# Fitting a nanobody to a DUF72 protein, step by step

The target is a DUF72 domain-containing protein from the bacterial FCB group, and the binder is a 112-residue nanobody. Every structure and change in binding described here is predicted, not measured.

Target sequence: MTPEPGFLHIGTMGWTYRDWLGSFYPRDADRKVLLQHYARVFDALEIDSTFHFIPRPEVVTSWHDRTPGTFRFTAKLPGEITHERGLVDTEDLLTPFLASMALLGERLGCVLVQLPPGFRCNKETFSRVGSFLKLLPASDFRFAFEFRHGSWIKAEVFDLLRTHGVAWTMQDHPRIMPIVPEITADFTYIRWMGNTEDPRIGHFRESVVDRTQELIKWAERLKRDILPRVDTLYGFFNNYYSGHSPTDCNRMKRLLGLDTAAPDFDRQLSLF

Starting nanobody: EVQLVESGGGLVQAGGSLRLSCVASGIDFDDSPTAWYRQPPGNERDWVATILGDQTKYADSVKGRFTVSRDNAKNTLYLQMNSLEPEDTATYYCWDEFLNIWGQGTLVTVSS

The two are predicted to dock like this:
Amino acid sequence: MTPEPGFLHIGTMGWTYRDWLGSFYPRDADRKVLLQHYARVFDALEIDSTFHFIPRPEVVTSWHDRTPGTFRFTAKLPGEITHERGLVDTEDLLTPFLASMALLGERLGCVLVQLPPGFRCNKETFSRVGSFLKLLPASDFRFAFEFRHGSWIKAEVFDLLRTHGVAWTMQDHPRIMPIVPEITADFTYIRWMGNTEDPRIGHFRESVVDRTQELIKWAERLKRDILPRVDTLYGFFNNYYSGHSPTDCNRMKRLLGLDTAAPDFDRQLSLF
Amino acid sequence: EVQLVESGGGLVQAGGSLRLSCVASGIDFDDSPTAWYRQPPGNERDWVATILGDQTKYADSVKGRFTVSRDNAKNTLYLQMNSLEPEDTATYYCWDEFLNIWGQGTLVTVSS
């Protein structure tokens, strides 16, 4: 069964990398138009900078205006909510964050709630997650949870997420979490992280780790087990997965039978 | 060649002040986050402060004592360090998200 292209959103984590000049962007690309270059190749992007700062409305409006209507952003929740406050007393940050991100309109695909490795599942933290889920306007926005401790791999956690229509985030992050292909919403979220400490990856100019077998295995899992169970998939590659996330995106899209009218990275200048 | 070069470190008495600089060469700072980190002797590199435009954020250990700023006309990131404590002794590094490179660092030693 061939997946429907309009419901698979595969892209990269971030887009502003100097190492992509000459390897994904034209070597002389103007930094002010990198998002436009990106959006000609991929239709999805995970914004990680929102972990540090709530973006200003004019910045979010710029992201909206520089991408086509079919483009989808996802964004990390601010780290102050998840990492500093541990999901407690969060409304004063959550409300302005969602107000800012709402300026993307339909281009906002999902908000990623990433919890730190030290956030372990126990009675207290399970209760905090439950209370936080009740605050989330899940009828207006999609949310996905990324846990970074194995203690969250439990049936009652998946049931809690299902009750709220919130996705369990799958991750290929072998030093941190096993691959747990649980479906808890009508959409899913996948992060291909790789190993951020891999000594073979000293830059992001090219793929240097051979992920062929992992990608084939993922494509088979997606086709057989995941895509039949969801309406929408968001999937993002970290540069550390192989060394060059645009390459990984193109490889996965090819394996899934998606249109990969991938640009010649050295010849993107021919768009003029 | 794109480089980040830190300067302004040295020996200072507790309670004193220093201003660190980080100059980008070969390419300008832009609208990307830039940050200061520090590595105390024998320890891991710790985050100190980040700036993006006019937004700043600080580690709890330095709030109220350190100020990060950036002068785009001079292509320079600054860290003003006041009320220095012996625990601030470290090699200080700057980092830029777009460039994804580190400088060589500048050593700050705070004596009792």

Residues are numbered sequentially along each chain, not by an antibody scheme.

The starting design uses all three binding loops. In CDR1, D28 hydrogen-bonds through backbone to target R31, and D30 forms a salt bridge with it. In CDR2, T50, L52, Q55 and K57 surround target F53, while D54 pairs with target R56. In CDR3, F98 rests against target T16, Y17, R18 and R31, with a backbone-to-backbone hydrogen bond to R18.

Each step edits the running best, initially this design.

## Step 1: D30→R, Q55→S, F98→W, N100→Q

Provided these four edits are present, the binder's predicted hold on the target loosens sharply. No reliable pose emerges, so only the old contacts offer clues. D30→R puts a positive charge where an acid paired with target R31, plausibly turning attraction into repulsion. Serine offers less reach toward target F53 and I54, and tryptophan needs more room at 98. The starting design stays.

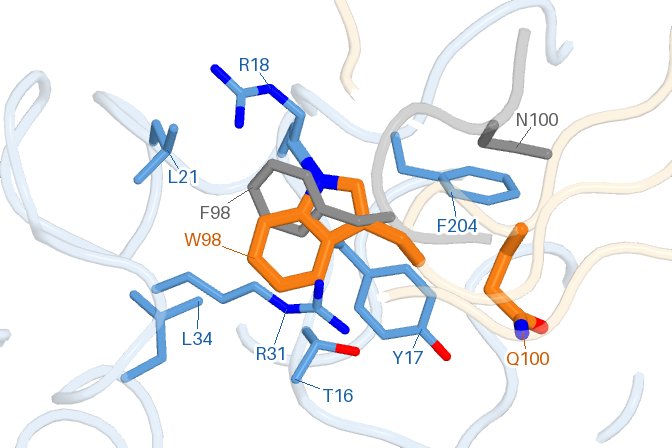
F98→W and N100→Q near target Y17, R18 and F204, with old side chains gray, new ones orange and target residues blue. Only one of the repeated predictions is pictured each time, with dashes for its possible hydrogen bonds; the text goes by what most predictions agree on, which may be fewer bonds.

## Step 2: F98→Y, L99→F

This CDR3 variant is predicted to bind far more weakly than the running best. The model cannot place it with confidence. Tyrosine adds a hydroxyl to the ring nestled against target Y17 and R18, while phenylalanine enlarges a residue that only grazed R18. Either could crowd the loop, and both are dropped.

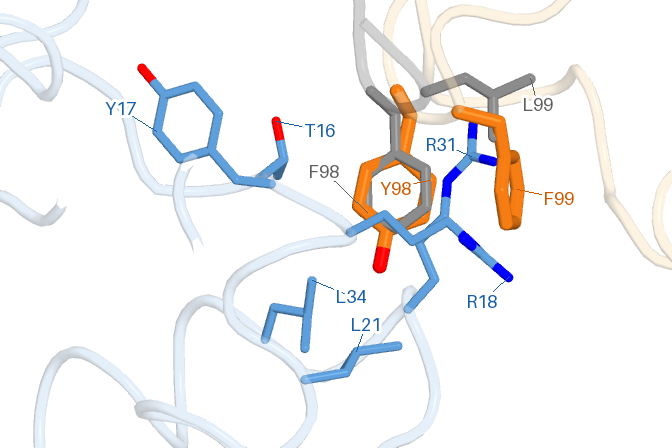
F98→Y and L99→F beside target T16, Y17, R18 and R31.

## Step 3: S32→R, F98→P

In the model, these edits render the binder far less sticky toward the target. Again there is no dependable pose. Proline removes the aromatic ring and cannot donate a backbone hydrogen bond, and arginine at 32 brings like charge toward target R31. Both are plausible liabilities, and neither is kept.

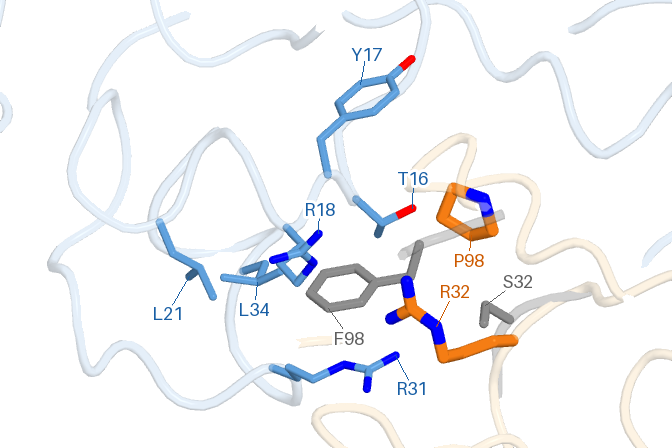
F98→P and S32→R laid onto the earlier design's pose, near target Y17, R18 and R31.

## Step 4: S32→D, K57→R, N100→R

These three edits vs. the running best: stronger predicted binding. Binder S32 only brushed target R31, but aspartate forms a salt bridge with it, although binder D30 loses its own. Arginine at 57 lies against target H52 and F53 and pairs with E84, despite binder D60 sitting near that same acid. R100 packs on target Y17, where asparagine merely skimmed F204.

Complementary charges and added packing probably help, though the credit cannot be divided. All three edits carry forward.

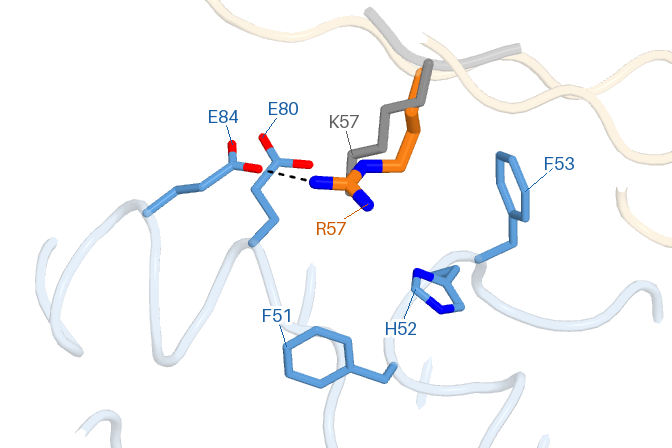
K57→R among target H52, F53, E80 and E84.

## Step 5: L52→T, Q55→I, F98→E

Predicted affinity following these edits, with the running best as reference, falls steeply. With no trustworthy pose, the reasons are guesses. Threonine offers target F53 less greasy surface than leucine, isoleucine lacks glutamine's hydrogen-bonding amide, and glutamate replaces a well-packed ring with a charge. Nearby target arginines apparently do not make up for this. The step 4 design stays.

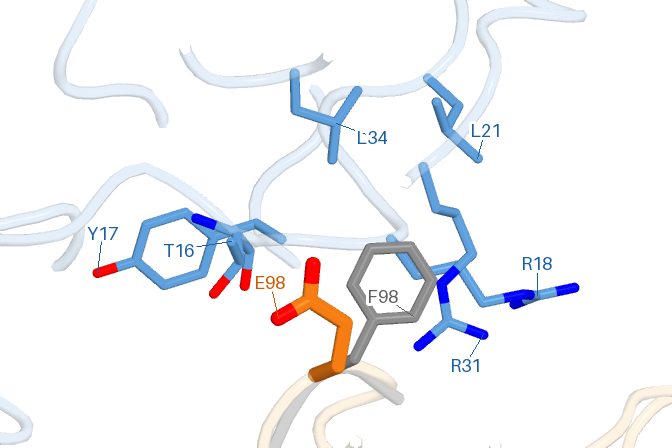
F98→E laid onto the earlier design's pose, beside target Y17, R18 and R31.

## Step 6: T50→V, I101→R

Provided this pair is present, the binder's modelled hold tightens. Valine swaps threonine's hydroxyl for a methyl and touches target H52 as well as F53. Position 101, previously without a steady contact, now pairs with target D19, though it also approaches the positive R205.

Elsewhere, binder D32 gains a hydrogen bond to target T16, binder R57 a salt bridge to target E80, and binder L99 packing on target R18. The benefit may therefore be spread across the interface. Both edits are kept.

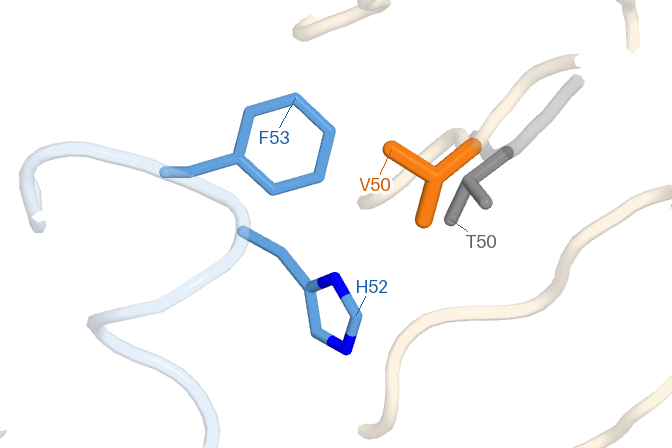
T50→V next to target H52 and F53.

## Step 7: F98→M, R100→K

This variant is expected to bind more weakly than the running best. The pose shifts. Methionine touches target G14 and Y17, giving up phenylalanine's contacts with T16, R18 and R31. Lysine retains R100's salt bridge to target D48, but leaves Y17 and F204 and approaches the positive K76 and R191.

Binder D28 finds new salt bridges while binder D32 loses its partners. The flat ring at 98 may help set how the nanobody sits. Neither edit survives.

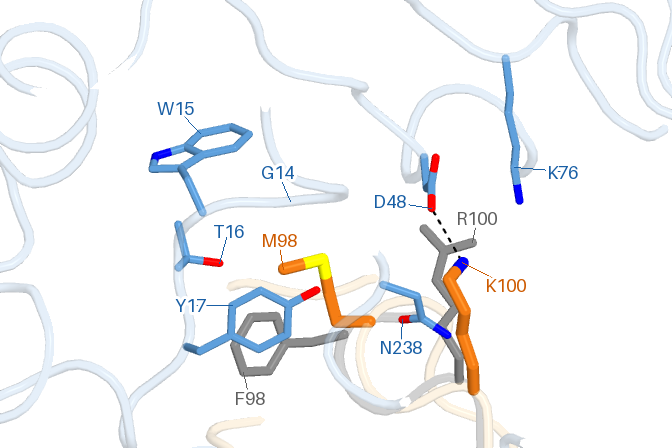
F98→M and R100→K, with the old binder laid onto the new pose, near target G14, Y17, D48 and K76.

## Step 8: V50→E, I51→V, R57→L

By prediction, these CDR2 edits leave the binder far less sticky. No convincing pose is found. Leucine cannot reproduce R57's salt bridges to target E80 and E84, and glutamate puts a charge where valine packed against target H52 and F53. I51 had little contact to lose. The step 6 design stands.

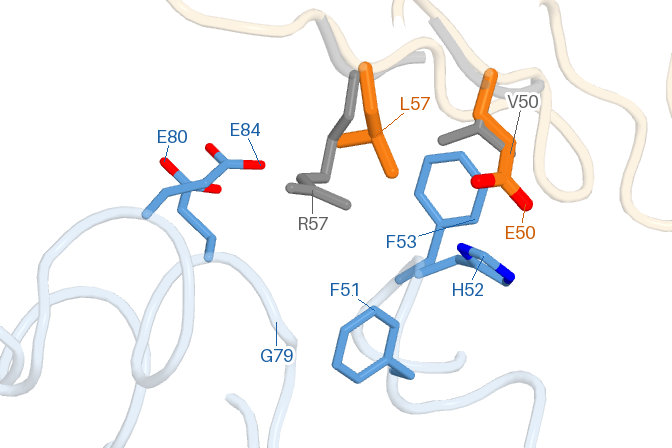
R57→L and V50→E laid onto the earlier design's pose, near target H52, F53, E80 and E84.

## Step 9: D28→G, V50→T

This pair vs. the running best: about equivalent in predicted binding. Glycine preserves the backbone hydrogen bond to target R31, suggesting the aspartate side chain is dispensable. Threonine keeps target F53 but loses H52, while binder I27 gains contact with target R31. Unless the edits offset each other, valine alone probably does not explain step 6. The running best is unchanged.

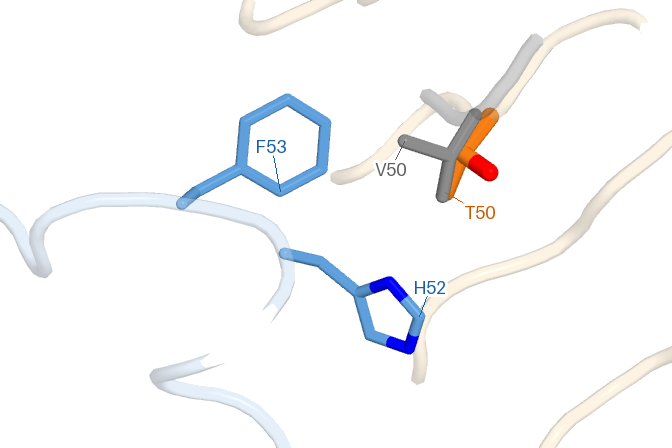
V50→T beside target H52 and F53.

## Step 10: D28→H, D32→V, F98→W, R100→K

Computed affinity following these edits decreases relative to the running best. Histidine keeps the backbone bond at 28, and tryptophan extends the packing at 98 to target L21 and L34. However, valine only leans on target T16, forfeiting D32's hydrogen bond there and its salt bridge to target R31. Lysine keeps target Y17 and F204 but loses D48. The lost polar contacts may outweigh the larger ring, and the set is discarded.

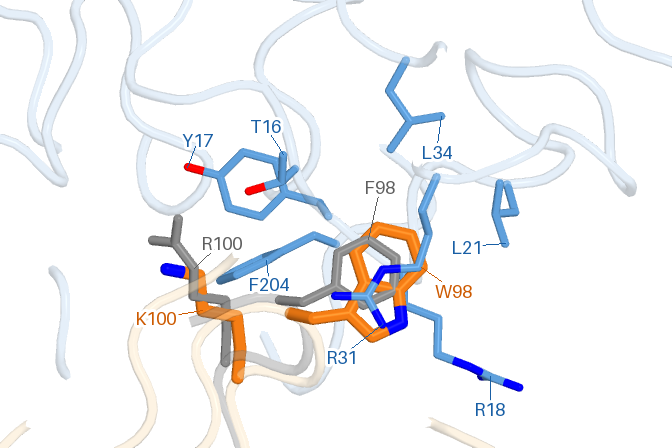
F98→W and R100→K among target Y17, L21, L34 and F204.

## Step 11: Q55→R, F98→W, R100→Q, R101→I

Provided these edits are present, the binder's hold is predicted to loosen. Tryptophan again reaches target L21 and L34. Arginine at 55 keeps the hydrogen bond to target I54 but sits near the like-charged R56. Q100 and I101 give up salt bridges to target D48 and D19, respectively, and binder D32 loses target T16. Poorer charge matching is one possible explanation. The step 6 design remains.

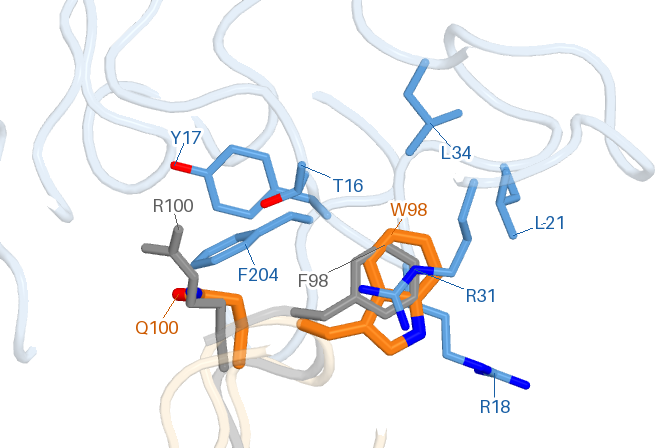
F98→W and R100→Q near target Y17, R18, L21, L34 and F204.

## Step 12: D28→G, T34→S, L99→I, R101→I

This variant is predicted to bind more strongly than the running best. Glycine again keeps the backbone bond to target R31, and position 34 has no steady contact before or after. I99 trades leucine's packing on target R18 for a backbone hydrogen bond to it.

Restoring I101 sacrifices the salt bridge to target D19 but removes the like charge near R205, so that arginine was perhaps a mixed blessing. The contacts do not single out a cause. All four edits carry forward.

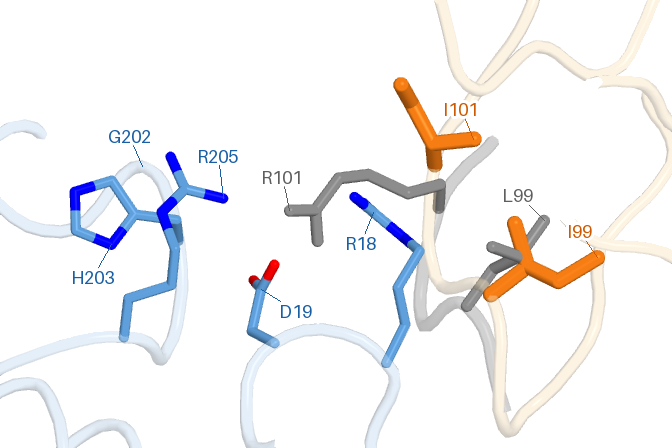
R101→I and L99→I near target R18, D19 and R205.

## Step 13: G28→S, D32→N, L52→V

In the model, these edits make the binder less sticky. Serine keeps the backbone bond at 28, and the shorter valine still touches target F53. Asparagine preserves the hydrogen bond to target T16 but, being neutral, loses the salt bridge to R31. Together with step 10, this suggests that charge matters at 32, though neither step isolates it. The step 12 design stays.

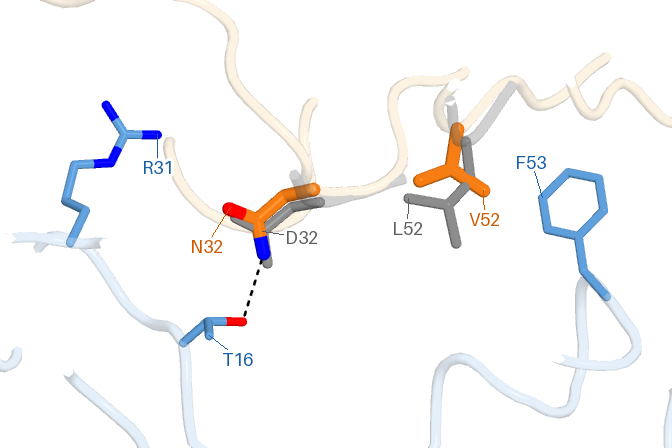
D32→N and L52→V with target T16, R31 and F53.

## Step 14: D54→S, T56→I, R57→I

These CDR2 edits vs. the running best: much weaker predicted binding. Serine reduces the salt bridge with target R56 to a hydrogen bond, and binder position 56 loses its faint touch on target F53. I57 still packs on F53 but gives up target E84 and the H52 backbone.

In CDR1, D30 also loses target R31, and D32 loses target T16. Packing alone seems a poor substitute for these polar contacts, and the edits are dropped.

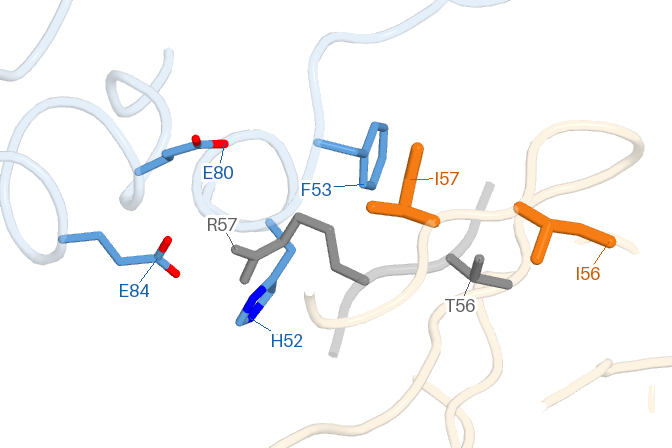
R57→I and T56→I near target H52, F53, E80 and E84.

## Step 15: I27→L, I51→T, R100→P, I101→V

Modelled affinity following these edits drops far below that of the running best. Local contacts explain little: L27 still packs on target R18, T51 still grazes target F53, P100 retains target Y17 and F204, and V101 meets target G202.

The losses appear in CDR1, where D30 and D31 release target K32 and P33 leaves target H52. Proline might reshape CDR3 and disturb the overall fit, but that is speculation. None of these edits is kept.

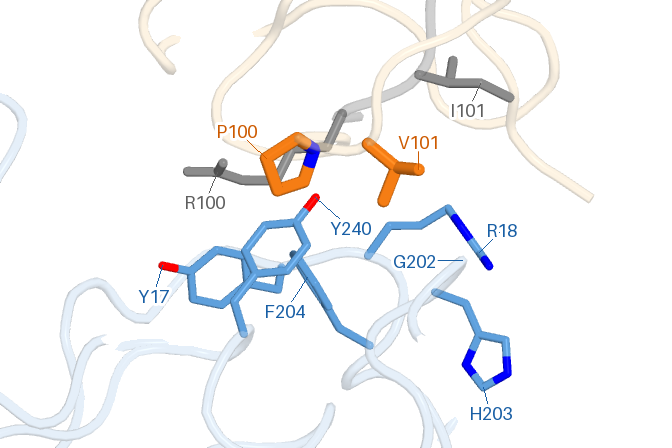
R100→P and I101→V near target Y17, G202 and F204.

## The resulting design

The overall best comes from step 12: EVQLVESGGGLVQAGGSLRLSCVASGIGFDDDPSAWYRQPPGNERDWVAVILGDQTRYADSVKGRFTVSRDNAKNTLYLQMNSLEPEDTATYYCWDEFIRIWGQGTLVTVSS

It differs from the start by D28→G, S32→D, T34→S, T50→V, K57→R, L99→I and N100→R. Its interface is confidently modelled, and its predicted binding is far stronger than the starting design's.

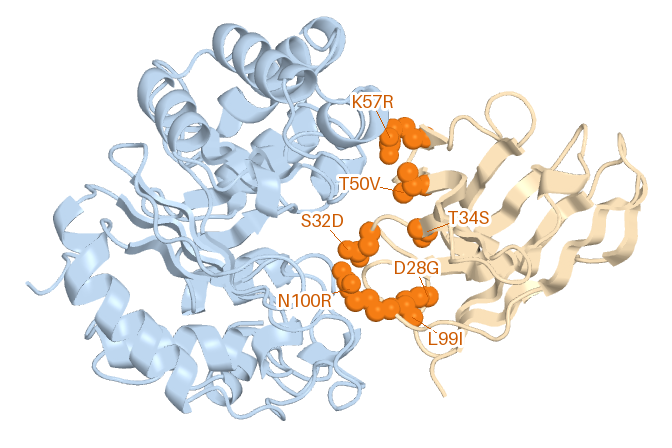
The final complex, with the target pale blue, the binder pale orange and side chains that differ from the start as orange spheres.

## What this target wants

The predictions favor two packing centers flanked by matched charges. One is binder F98 against target T16, Y17, R18, L21 and R31, with R100 covering target Y17 and F204. Every variant replacing F98 fares worse, although each also carries other edits. The other is target F53, enclosed by valine or threonine at binder position 50, along with L52, Q55 and R57.

Around these, the predictions favor acids at binder positions 30 to 32 facing target R31 and K32, aspartate at 54 facing target R56, and arginine at 57 reaching target E84. Position 28 works through its backbone, so glycine suffices.

They disfavor variants that put positive charge beside target R31 or R56, neutralize binder D32, make position 57 purely hydrophobic, or introduce proline at 98 or 100. Since the edits always come in groups, these are recurring or suggestive patterns rather than isolated effects.